# Changing a nanobody against homogentisate 1,2-dioxygenase, one variant at a time

The target was homogentisate 1,2-dioxygenase from Bradyrhizobium, possibly only one domain of it.

Target sequence, numbered from 1 along the chain: MKVEIDWTVWCSGQKADHKMDNQSRARIKSKGRLALASALAFCVCTGAARAEDGCGKFAWPVMQEREAMSAQGQPALASGASIEPGSGQAFKLLLRPSADAEFVMQPERKSRIENWRGGIVRLPAPPQAGVYQVTLSDEAWVDVVQNGGYARSIGSTGRSDCPGLRKSIRFDVASNPIVLQISGASVDVMSIVAGPAR

Starting binder, a nanobody, also numbered from 1 along its chain: QVQLQESGGGLVQAGGSLRLSCAASGSIFSYLNNGWYRQAPGKQRELLASIDSDGDTDYADSVKDRFTISRDNAKNTVYLQINSLKPEDTAVYYCNSWLRLGAGRKENYWGQGTQVTVSS

The predicted pose of the binder on its target:
């Protein structure tokens, strides 16, 4: 497992480093010739700047959600928590091992990640039926459950090059209470914005 | 917030054993990953053992035959059993818990440490 860290800035490419123990302060150093040579004149640490280019390339606007998800200091909600009507749409959700996630319905898609994390949160009924948007900080599968059934997903958009925001999904929902299910995650805390679109 | 409180340290003769405990406050223990570190004077803090929220463990090579990490979810407590102690094990032992945040970032919580002193 390990990772990582390679890079390069050379690194060639895509993903890019980040590991947060000792390696999680994810500052990779490339070569020292940077100072001595022309490589110095061409610092190849360009990957970080490009990592933010994707935030404008989602299929629908998500910059307000990204800003809301970046708020600091909020405690994370335990899985199973209920959000009160009138609360803000942004929150953090703690995720637990898949065997402990206690979903109300089996997630519609099986995760390929070993030892994935999941959890649920209960949301108030939207004021009316319509399009409901769920935006996530990290990769996961989302089910919206109402009345013992899955609300229909009507679209999704995702980028791996927008720090802090990985994907946004739209669902066709009724004006009933929602159980939002998160599955297949590789993180222990997920930032989420959920609410009517538009 | 999580607060961690270690206990179980003390003075022990070489060859002896101790069980260190780390009690976690708050309602989120079942979400936490946990580890034990130690730091001897003049040395860097070193990771000894970890146990994730699934119960999977990992050990540093230097201690894997003598130390055992475990967790008790009913008591919100992580343990480190440390056996066959040697004077070289003398150090402050720290409990650590963390949540992974994506992109390799973590939210870390640390205890205050408990002294283990092994006399020859």
């Amino acid at each position: 497992m390990k990772v990582e860290i390679d890079w390069t800035v050379w690194c060639s490419g895509q993903k890019a480093d980040h590991k947060m123990d000792n390696q999680s302060r994810a500052r990779i150093k490339s070569k020292g010739r940077l100072a001595l040579a022309s490589a110095l004149a061409f610092c190849v640490c360009t990957g970080a700047a490009r990592a933010e280019d994707g935030c404008g390339k989602f299929a629908w606007p998500v910059m307000q959600e990204r800003e809301a998800m970046s708020a600091q200091g909020q405690p994370a909600l335990a899985s199973g928590a209920s959000i009160e009507p009138g609360s803000g749409q942004a929150f953090k959700l703690l995720l637990r091992p898949s065997a402990d996630a206690e979903f109300v319905m089996q997630p519609e898609r099986k995760s390929r990640i070993e030892n994935w994390r999941g959890g649920i949160v209960r949301l108030p009924a939207p004021p009316q039926a319509g399009v409901y948007q769920v935006t996530l900080s990290d990769e996961a599968w989302v089910d919206v459950v109402q009345n013992g059934g899955y609300a229909r997903s009507i679209g999704s958009t995702g980028r791996s090059d927008c720090p802090g925001l990985r994907k946004s999904i739209r669902f066709d929902v009724a004006s009933n209470p929602i159980v939002l299910q998160i599955s297949g995650a590789s993180v222990d805390v997920m930032s989420i914005v959920a609410g009517p679109a538009r | 917030q999580v607060q961690l409180q270690e206990s179980g340290g003390g003075l022990v003769q070489a060859g002896g054993s101790l069980r260190l405990s780390c009690a976690a406050s708050g309602s989120i223990f079942s979400y936490l990953n946990n580890g034990w570190y130690r730091q001897a004077p003049g040395k860097q803090r070193e990771l000894l053992a970890s146990i994730d929220s699934d119960g999977d463990t990992d050990y540093a090579d230097s201690v894997k035959d003598r130390f055992t990490i475990s967790r008790d979810n009913a008591k919100n407590t992580v343990y480190l059993q440390i056996n066959s102690l040697k004077p070289e094990d003398t150090a402050v032992y720290y409990c650590n818990s963390w949540l992974r945040l994506g992109a390799g970032r973590k939210e870390n919580y640390w205890g205050q440490g408990t002294q283990v002193t092994v006399s020859s």

None of the binders described here was made or tested in a laboratory; the structures and the effects on binding are all computed predictions.

Variant 1. The starting binder was the first incumbent, and the first change to it was Leu99Glu. Leu99 sat in CDR3, the binder's third binding loop, where it packed against the target's Leu94, Asp188 and Val189. The way I see it, Leu99Glu was a large predicted loss for binding, so the incumbent stayed. The model found no reliable placement for the variant, leaving no new contacts to read. A likely reason is charge: glutamate is negative, and it replaced a greasy side chain beside two greasy target residues and the negative Asp188.

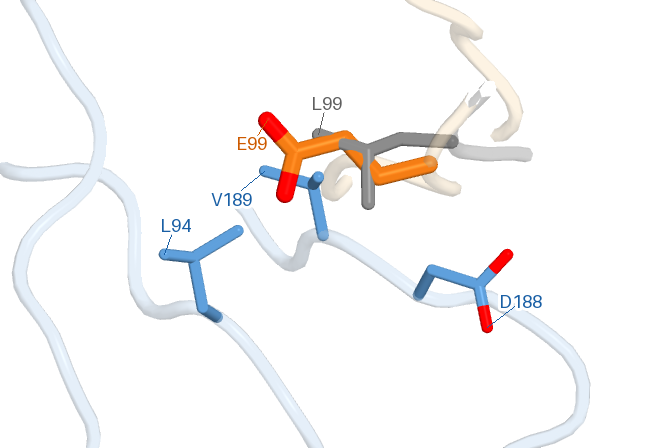
Close-up of the binder change Leu99Glu, laid onto the earlier design's pose, with the old side chain in gray, the new one in orange and the target's Leu94, Asp188 and Val189 in blue. These views use one predicted model apiece and draw its polar contacts as dashes; some don't hold up in repeat predictions, and the text doesn't count them.

Variant 2. The change was Leu99His, at the same CDR3 position and against the same incumbent. The leucine's contacts were again the target's Leu94, Asp188 and Val189. Binding to the target was what the model examined for the Leu99His variant, and the predicted result was a large loss relative to the incumbent, which was kept. Once more the model could not place the binder with confidence. Histidine is more polar than leucine, which probably suited the greasy Leu94 and Val189 poorly.

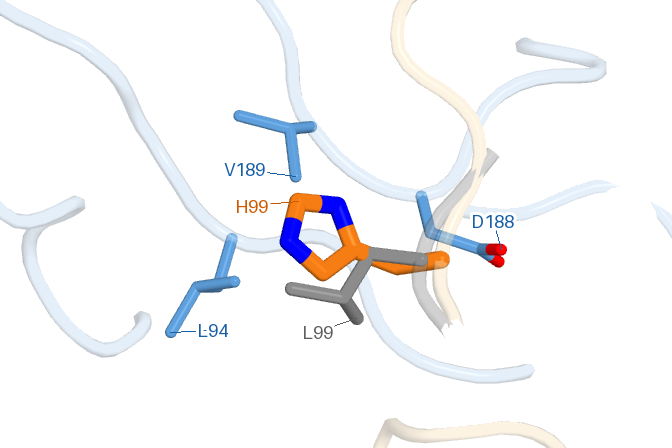
Close-up of the binder change Leu99His, laid onto the earlier design's pose, with the target's Leu94, Asp188 and Val189.

Variant 3. Two changes came together, Ser53Glu and Leu101Ile. Ser53, in the second binding loop (CDR2), packed against the target's Pro97 and hydrogen-bonded to its Arg117. Leu101, in CDR3, packed against the target's Val189. The double variant was predicted to engage the target far less strongly than the incumbent did, and it was set aside. No dependable pose emerged. Glutamate's charge is opposite to that of Arg117, so simple charge does not explain the loss, and the pair leaves open which change was responsible.

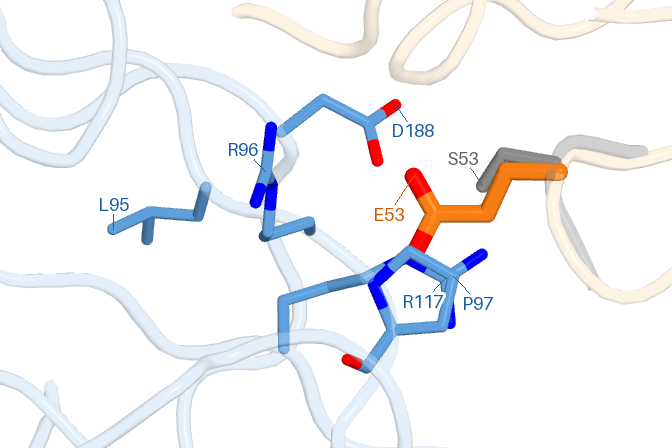
Close-up of the binder change Ser53Glu, laid onto the earlier design's pose, with the target's Leu95, Arg96, Pro97, Arg117 and Asp188.

Variant 4. The change was Asp54Ile, in CDR2. Asp54 packed against the target's Pro97 and formed a salt bridge with its Arg117. Taken alone, the Asp54Ile variant may well bind the target about as tightly as the incumbent, according to the prediction; with no gain, the incumbent was retained. The pose shifted, and Ile54 packed against the target's Pro97 and Asn115 with no salt bridge. Extra greasy contact may have made up for the lost charge pairing.

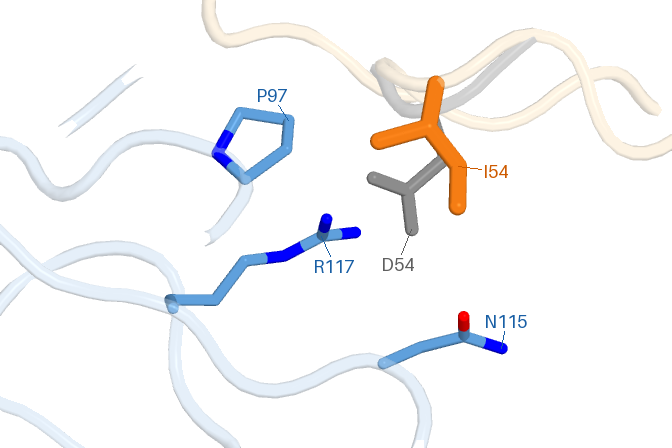
Close-up of the binder change Asp54Ile, with the target's Pro97, Asn115 and Arg117.

Variant 5. The changes were Leu32Phe, in the first binding loop (CDR1), and Ala103Gly, in CDR3. Neither original residue held a steady contact with the target. The way I see it, Leu32Phe with Ala103Gly was a plain predicted gain for binding, and this variant became the new incumbent. Even so, Phe32 and Gly103 made no steady contacts either. The pose shifted, and the binder's Leu101 lost its packing against the target's Val189. The contacts therefore do not explain the gain, and the two changes cannot be given separate credit.

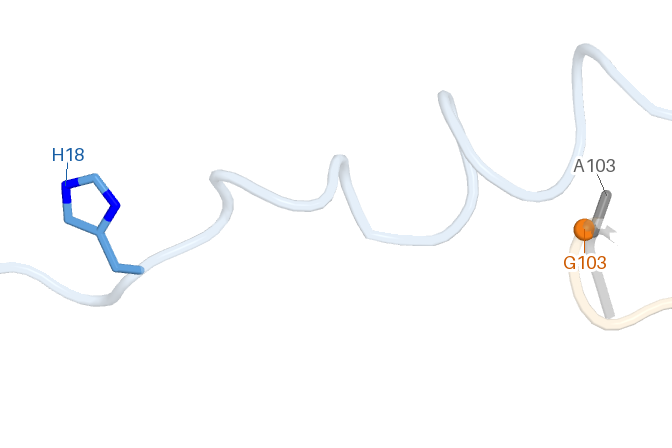
Close-up of the binder change Ala103Gly, with the target's His18.

Variant 6. To the incumbent, now carrying Phe32 and Gly103, the changes were Tyr31Phe in CDR1 and Asn108Asp in CDR3. Tyr31 packed against the target's Ala78, Ser79, Leu94, Leu95 and Arg96, and its side chain hydrogen-bonded to the backbone of Ser79. Asn108 had no steady contact. Binding was examined for this double variant, and the predicted result was a plain loss relative to the incumbent, which stayed. The pose shifted; Phe31 kept its packing except at Ser79, and Asp108 still touched nothing steadily. Phenylalanine has no hydroxyl, so the hydrogen bond was gone, but the pair does not show which change cost binding.

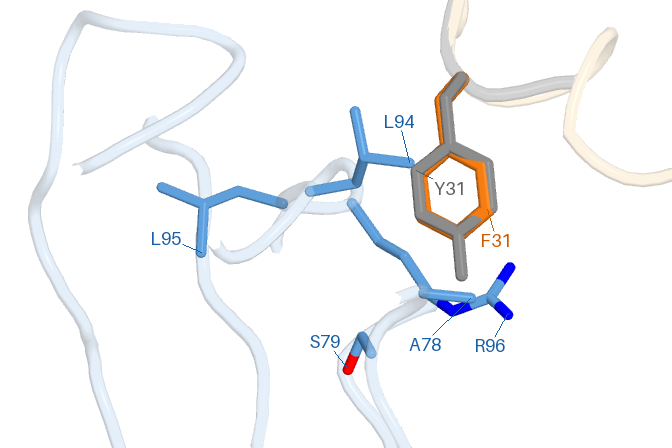
Close-up of the binder change Tyr31Phe, with the old binder laid onto the new pose and the target's Ala78, Ser79, Leu94, Leu95 and Arg96.

Variant 7. The change was Tyr31Trp, made singly in CDR1. The tyrosine had the same five packing partners on the target, Ala78, Ser79, Leu94, Leu95 and Arg96, and the same hydrogen bond to the backbone of Ser79. The Tyr31Trp variant was predicted to engage the target far less strongly than the incumbent did, so it was not carried forward. Trp31 still packed against all five residues but had lost the hydrogen bond. The larger side chain may have been too bulky for this site.

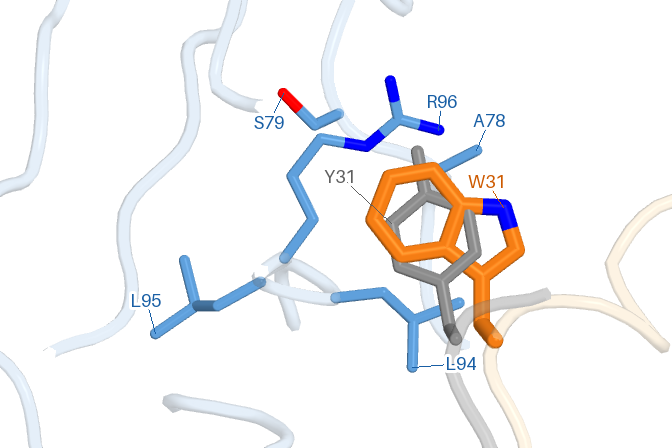
Close-up of the binder change Tyr31Trp, with the target's Ala78, Ser79, Leu94, Leu95 and Arg96.

Variant 8. The changes were Tyr31Phe and Asn33Gln, both in CDR1. Tyr31 made the packing contacts and the hydrogen bond already described, while Asn33 hydrogen-bonded to the target's Asp188. Taken on its own, this double variant may well bind the target less tightly than the incumbent; the predicted loss was plain, and the incumbent stood. Gln33 kept the hydrogen bond to Asp188. Phe31 kept its packing against Ala78, Leu94, Leu95 and Arg96 but lost both contacts with Ser79. Those losses may have contributed, though a cost from the longer Gln33 cannot be ruled out.

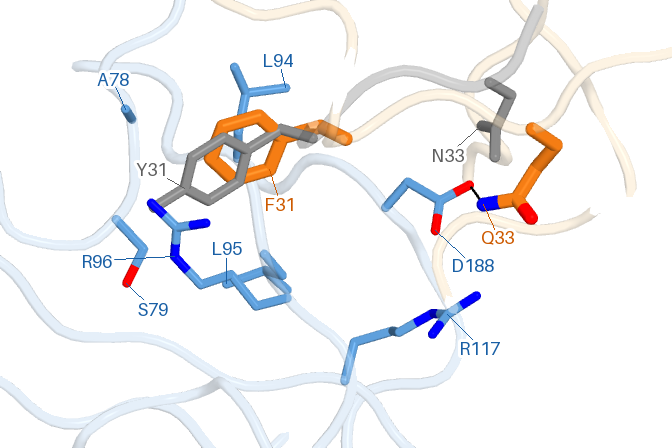
Close-up of the binder changes Tyr31Phe and Asn33Gln, with the target's Ala78, Ser79, Leu94, Leu95, Arg96, Arg117 and Asp188.

Variant 9. The changes were Ser30Thr and Tyr31Phe, neighbors in CDR1. Ser30 only grazed the target's Arg96, whereas Tyr31 packed against its five residues and hydrogen-bonded to the backbone of Ser79. The way I see it, Ser30Thr with Tyr31Phe was a plain predicted loss for binding, and the incumbent remained. The pose shifted. Thr30 also just grazed Arg96, and Phe31 packed against all five residues without the hydrogen bond. The contacts do not settle which of the two changes mattered.

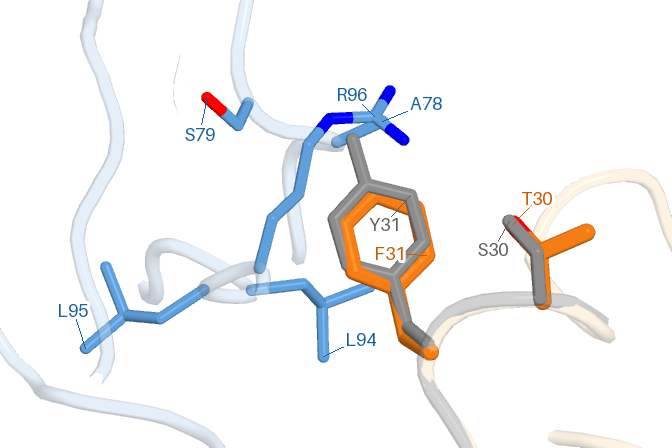
Close-up of the binder changes Ser30Thr and Tyr31Phe, with the target's Ala78, Ser79, Leu94, Leu95 and Arg96.

Variant 10. The changes were Arg100Pro and Gly102Ala, both in CDR3. Arg100 packed against the target's Asp188, formed a salt bridge with it and hydrogen-bonded to it through the binder's backbone, although it also lay near the like-charged Arg117. Gly102 made only slight contact with the target's Asp138 and Val187. Binding was examined for the double variant, and the predicted result was a large loss relative to the incumbent, which was kept. The model gave no trustworthy pose. Proline carries no charge, so it could not replace the salt bridge, but the effect of Gly102Ala was not separated.

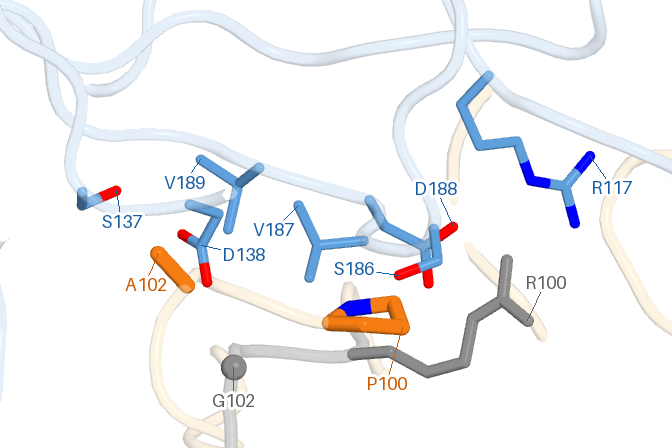
Close-up of the binder changes Arg100Pro and Gly102Ala, laid onto the earlier design's pose, with the target's Arg117, Ser137, Asp138, Ser186, Val187, Asp188 and Val189.

Variant 11. The changes were Tyr31Gln and Asn33Arg, in CDR1. Tyr31 brought its broad packing and its hydrogen bond to the backbone of Ser79; Asn33 brought its hydrogen bond to the target's Asp188. The double variant was predicted to engage the target far less strongly than the incumbent did, and it went no further. Its placement was too uncertain to interpret. Glutamine has no aromatic ring to cover the greasy residues around position 31, a possible cause, but the share due to Arg33 is unknown.

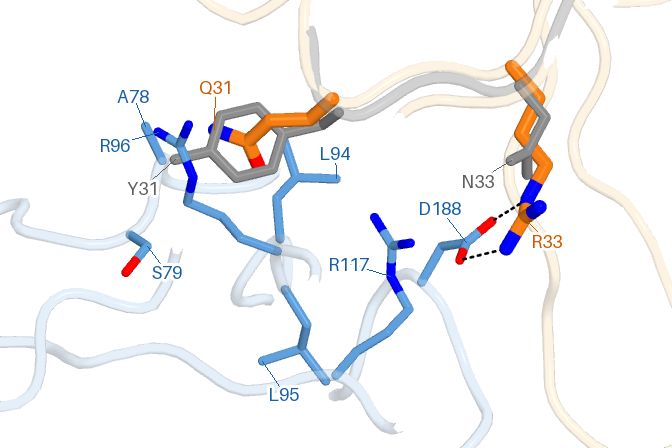
Close-up of the binder changes Tyr31Gln and Asn33Arg, with the target's Ala78, Ser79, Leu94, Leu95, Arg96, Arg117 and Asp188.

Variant 12. The change was Asp52Glu, in CDR2. Asp52 had no steady contact with the target. Taken alone, the Asp52Glu variant may well bind the target more tightly than the incumbent; the predicted gain was plain, and the variant became the new incumbent. The pose shifted, and Glu52 formed a salt bridge with the target's Arg117. Glutamate has the same charge as aspartate on a longer side chain, which probably helped it reach that partner.

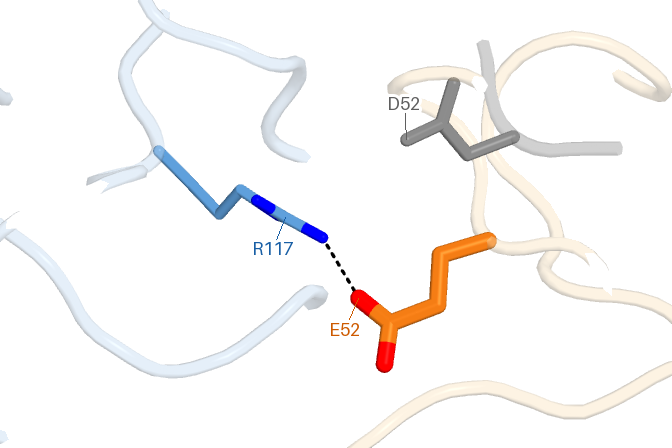
Close-up of the binder change Asp52Glu, with the target's Arg117.

Variant 13. The change was Tyr31Phe, this time by itself and on the incumbent carrying Glu52. Tyr31 still packed against the target's Ala78, Ser79, Leu94, Leu95 and Arg96 and hydrogen-bonded to the backbone of Ser79. The way I see it, Tyr31Phe was a non-event for predicted binding, and the incumbent was retained. The pose shifted; Phe31 kept all five packing contacts and lost the hydrogen bond. The retained aromatic ring may have been enough here. The earlier pairs containing this change were tried on a different incumbent, so their losses cannot simply be assigned to the partner changes.

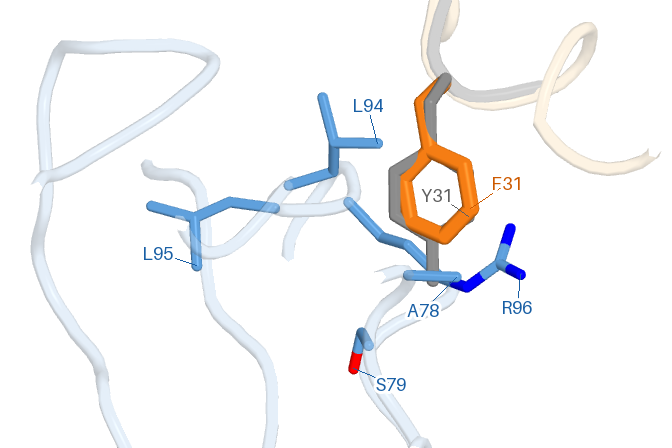
Close-up of the binder change Tyr31Phe, with the target's Ala78, Ser79, Leu94, Leu95 and Arg96.

Variant 14. The changes were Leu99Ile and Arg100Lys, in CDR3. Leu99 packed against the target's Leu94, Asp188 and Val189. Arg100 held Asp188 through packing, a salt bridge and backbone hydrogen bonding, with Arg117 close by. Binding was examined for the double variant, and the predicted result was a large loss relative to the incumbent, which stayed. No confident placement was found. Isoleucine is still greasy and lysine still positive, so these broad properties do not explain the loss, nor can it be assigned to either change.

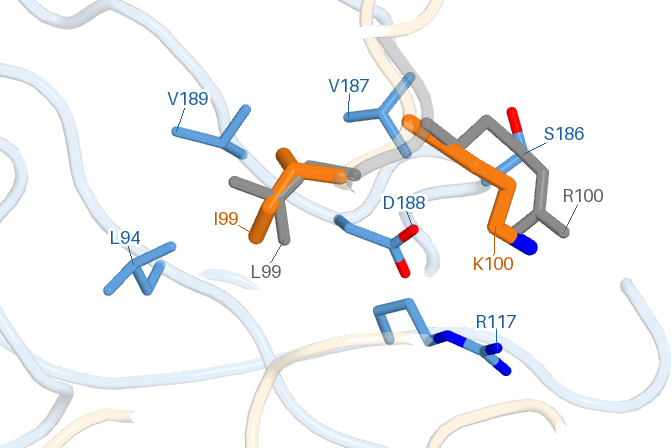
Close-up of the binder changes Leu99Ile and Arg100Lys, laid onto the earlier design's pose, with the target's Leu94, Arg117, Ser186, Val187, Asp188 and Val189.

Variant 15. The changes were Leu101Phe and Gly103Ala, in CDR3. In this incumbent Leu101 made only marginal contact with the target's Val187 and Val189, and Gly103 had no steady contact. The double variant was predicted to engage the target about as strongly as the incumbent did, so nothing was carried forward. The pose shifted. Phe101 packed against Val189, and the binder's Arg100 gained a backbone-to-backbone hydrogen bond with the same residue, while Ala103 touched nothing steadily. Why these added contacts brought no predicted gain is not clear.

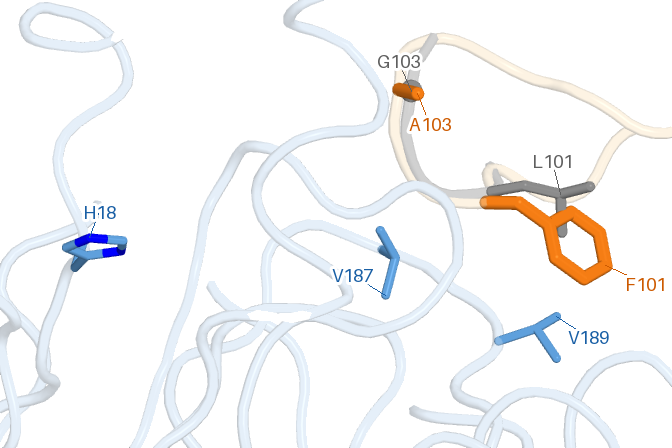
Close-up of the binder changes Leu101Phe and Gly103Ala, with the target's His18, Val187 and Val189.

Variant 16. The change was Tyr31Ser, made singly in CDR1. Tyr31 had its packing against Ala78, Ser79, Leu94, Leu95 and Arg96 of the target, plus the hydrogen bond to the backbone of Ser79. Taken alone, the Tyr31Ser variant may well bind the target far less tightly than the incumbent, by the model's estimate, and the incumbent stayed. The pose shifted, and Ser31 merely brushed Leu94, Leu95 and Arg96. Serine is small and polar, probably too small to cover this greasy patch.

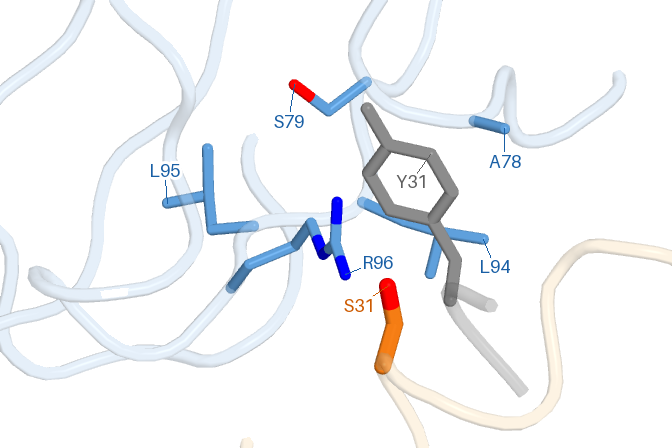
Close-up of the binder change Tyr31Ser, with the target's Ala78, Ser79, Leu94, Leu95 and Arg96.

Variant 17. The changes were Tyr31Met in CDR1 and Tyr59Glu in CDR2. Tyr31 made its usual five packing contacts and the hydrogen bond to the backbone of Ser79, while Tyr59 had no steady contact. The way I see it, Tyr31Met with Tyr59Glu was a large predicted loss for binding, and the incumbent was kept. The pose shifted. Met31 packed against the target's Ala78, Leu94 and Arg96 only, and Glu59 still had no steady contact. Methionine is greasy but not aromatic, which may have mattered, though Tyr59Glu could also have contributed.

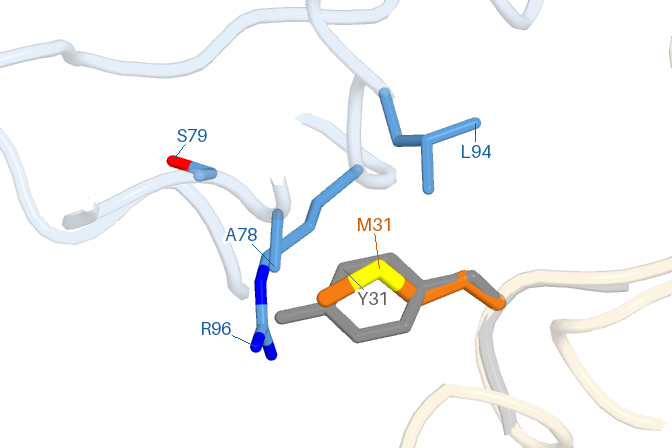
Close-up of the binder change Tyr31Met, with the old binder laid onto the new pose and the target's Ala78, Ser79, Leu94 and Arg96.

Variant 18. The changes were Asp54Asn in CDR2 and Lys106Arg in CDR3. Asp54 packed against the target's Pro97 and formed a salt bridge with Arg117; Lys106 packed against the target's Gln23. Binding was examined for the double variant, and the predicted result was a plain gain over the incumbent, so this variant took its place. The pose shifted. Asn54 kept the packing against Pro97 but not the salt bridge, and Arg106 had no steady contact. With fewer contacts at both positions, the gain is unexplained, and it belongs to the pair.

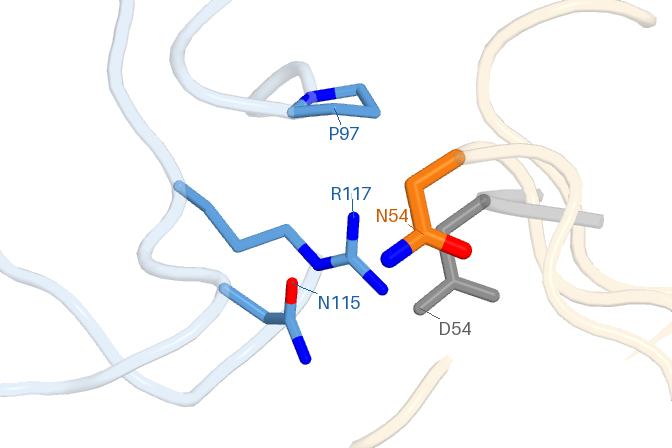
Close-up of the binder change Asp54Asn, with the target's Pro97, Asn115 and Arg117.

That last variant was the overall best. It carried Leu32Phe, Asp52Glu, Asp54Asn, Ala103Gly and Lys106Arg, and its predicted binding was far better than that of the starting binder.

Final binder sequence: QVQLQESGGGLVQAGGSLRLSCAASGSIFSYFNNGWYRQAPGKQRELLASIESNGDTDYADSVKDRFTISRDNAKNTVYLQINSLKPEDTAVYYCNSWLRLGGGRRENYWGQGTQVTVSS

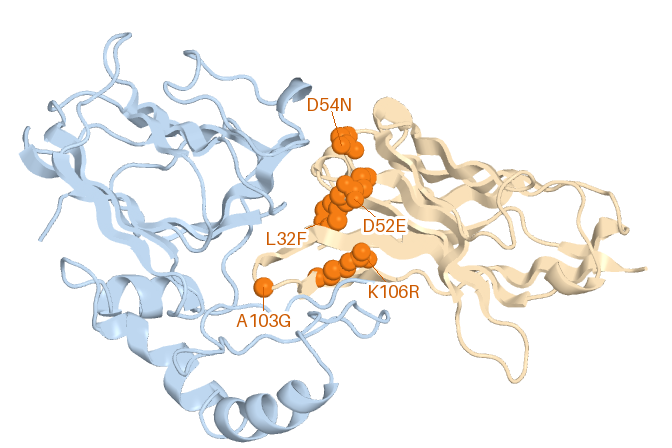
The whole final complex, with the target in pale blue, the binder in pale orange and the side chains that differ from the start shown as orange spheres.

What this target wants from a binder, as far as the predictions go, is a greasy and aromatic core flanked by well-placed charges.

At position 99, the predictions favor leucine, packed against the target's Leu94, Asp188 and Val189. Glutamate and histidine each brought a large predicted loss alone, and isoleucine did so alongside Arg100Lys. Charged or more polar replacements are best avoided there.

At position 31, they favor an aromatic side chain of moderate size over the target's Ala78, Ser79, Leu94, Leu95 and Arg96. Tyrosine was never beaten. Phenylalanine matched it when tried alone but lost in three earlier pairs, so the value of the hydroxyl remains uncertain. Tryptophan and serine were each much worse alone, as were glutamine and methionine in pairs.

Near the target's Arg117, the predictions favor glutamate at position 52, the one improvement traced to a single change. The salt bridge from Asp54 looked dispensable: isoleucine there held level, and asparagine was part of a winning pair. Ser53 also contacted Arg117 and Pro97 in the final model; its replacement by glutamate was tried only in a losing pair, so keeping serine is the cautious choice.

Near the target's Asp188, keeping Arg100 and Asn33 is favored, though neither was tested alone. Arg100 supplied a salt bridge and backbone hydrogen bonds, and both pairs that replaced it fared far worse. Asn33 supplied a hydrogen bond, and both pairs that changed it also lost.

Finally, contacts alone are an incomplete guide. Two of the three improvements came from pairs whose new residues gained no steady contact with the target, so positions at the edge of the interface deserve testing, preferably one change at a time.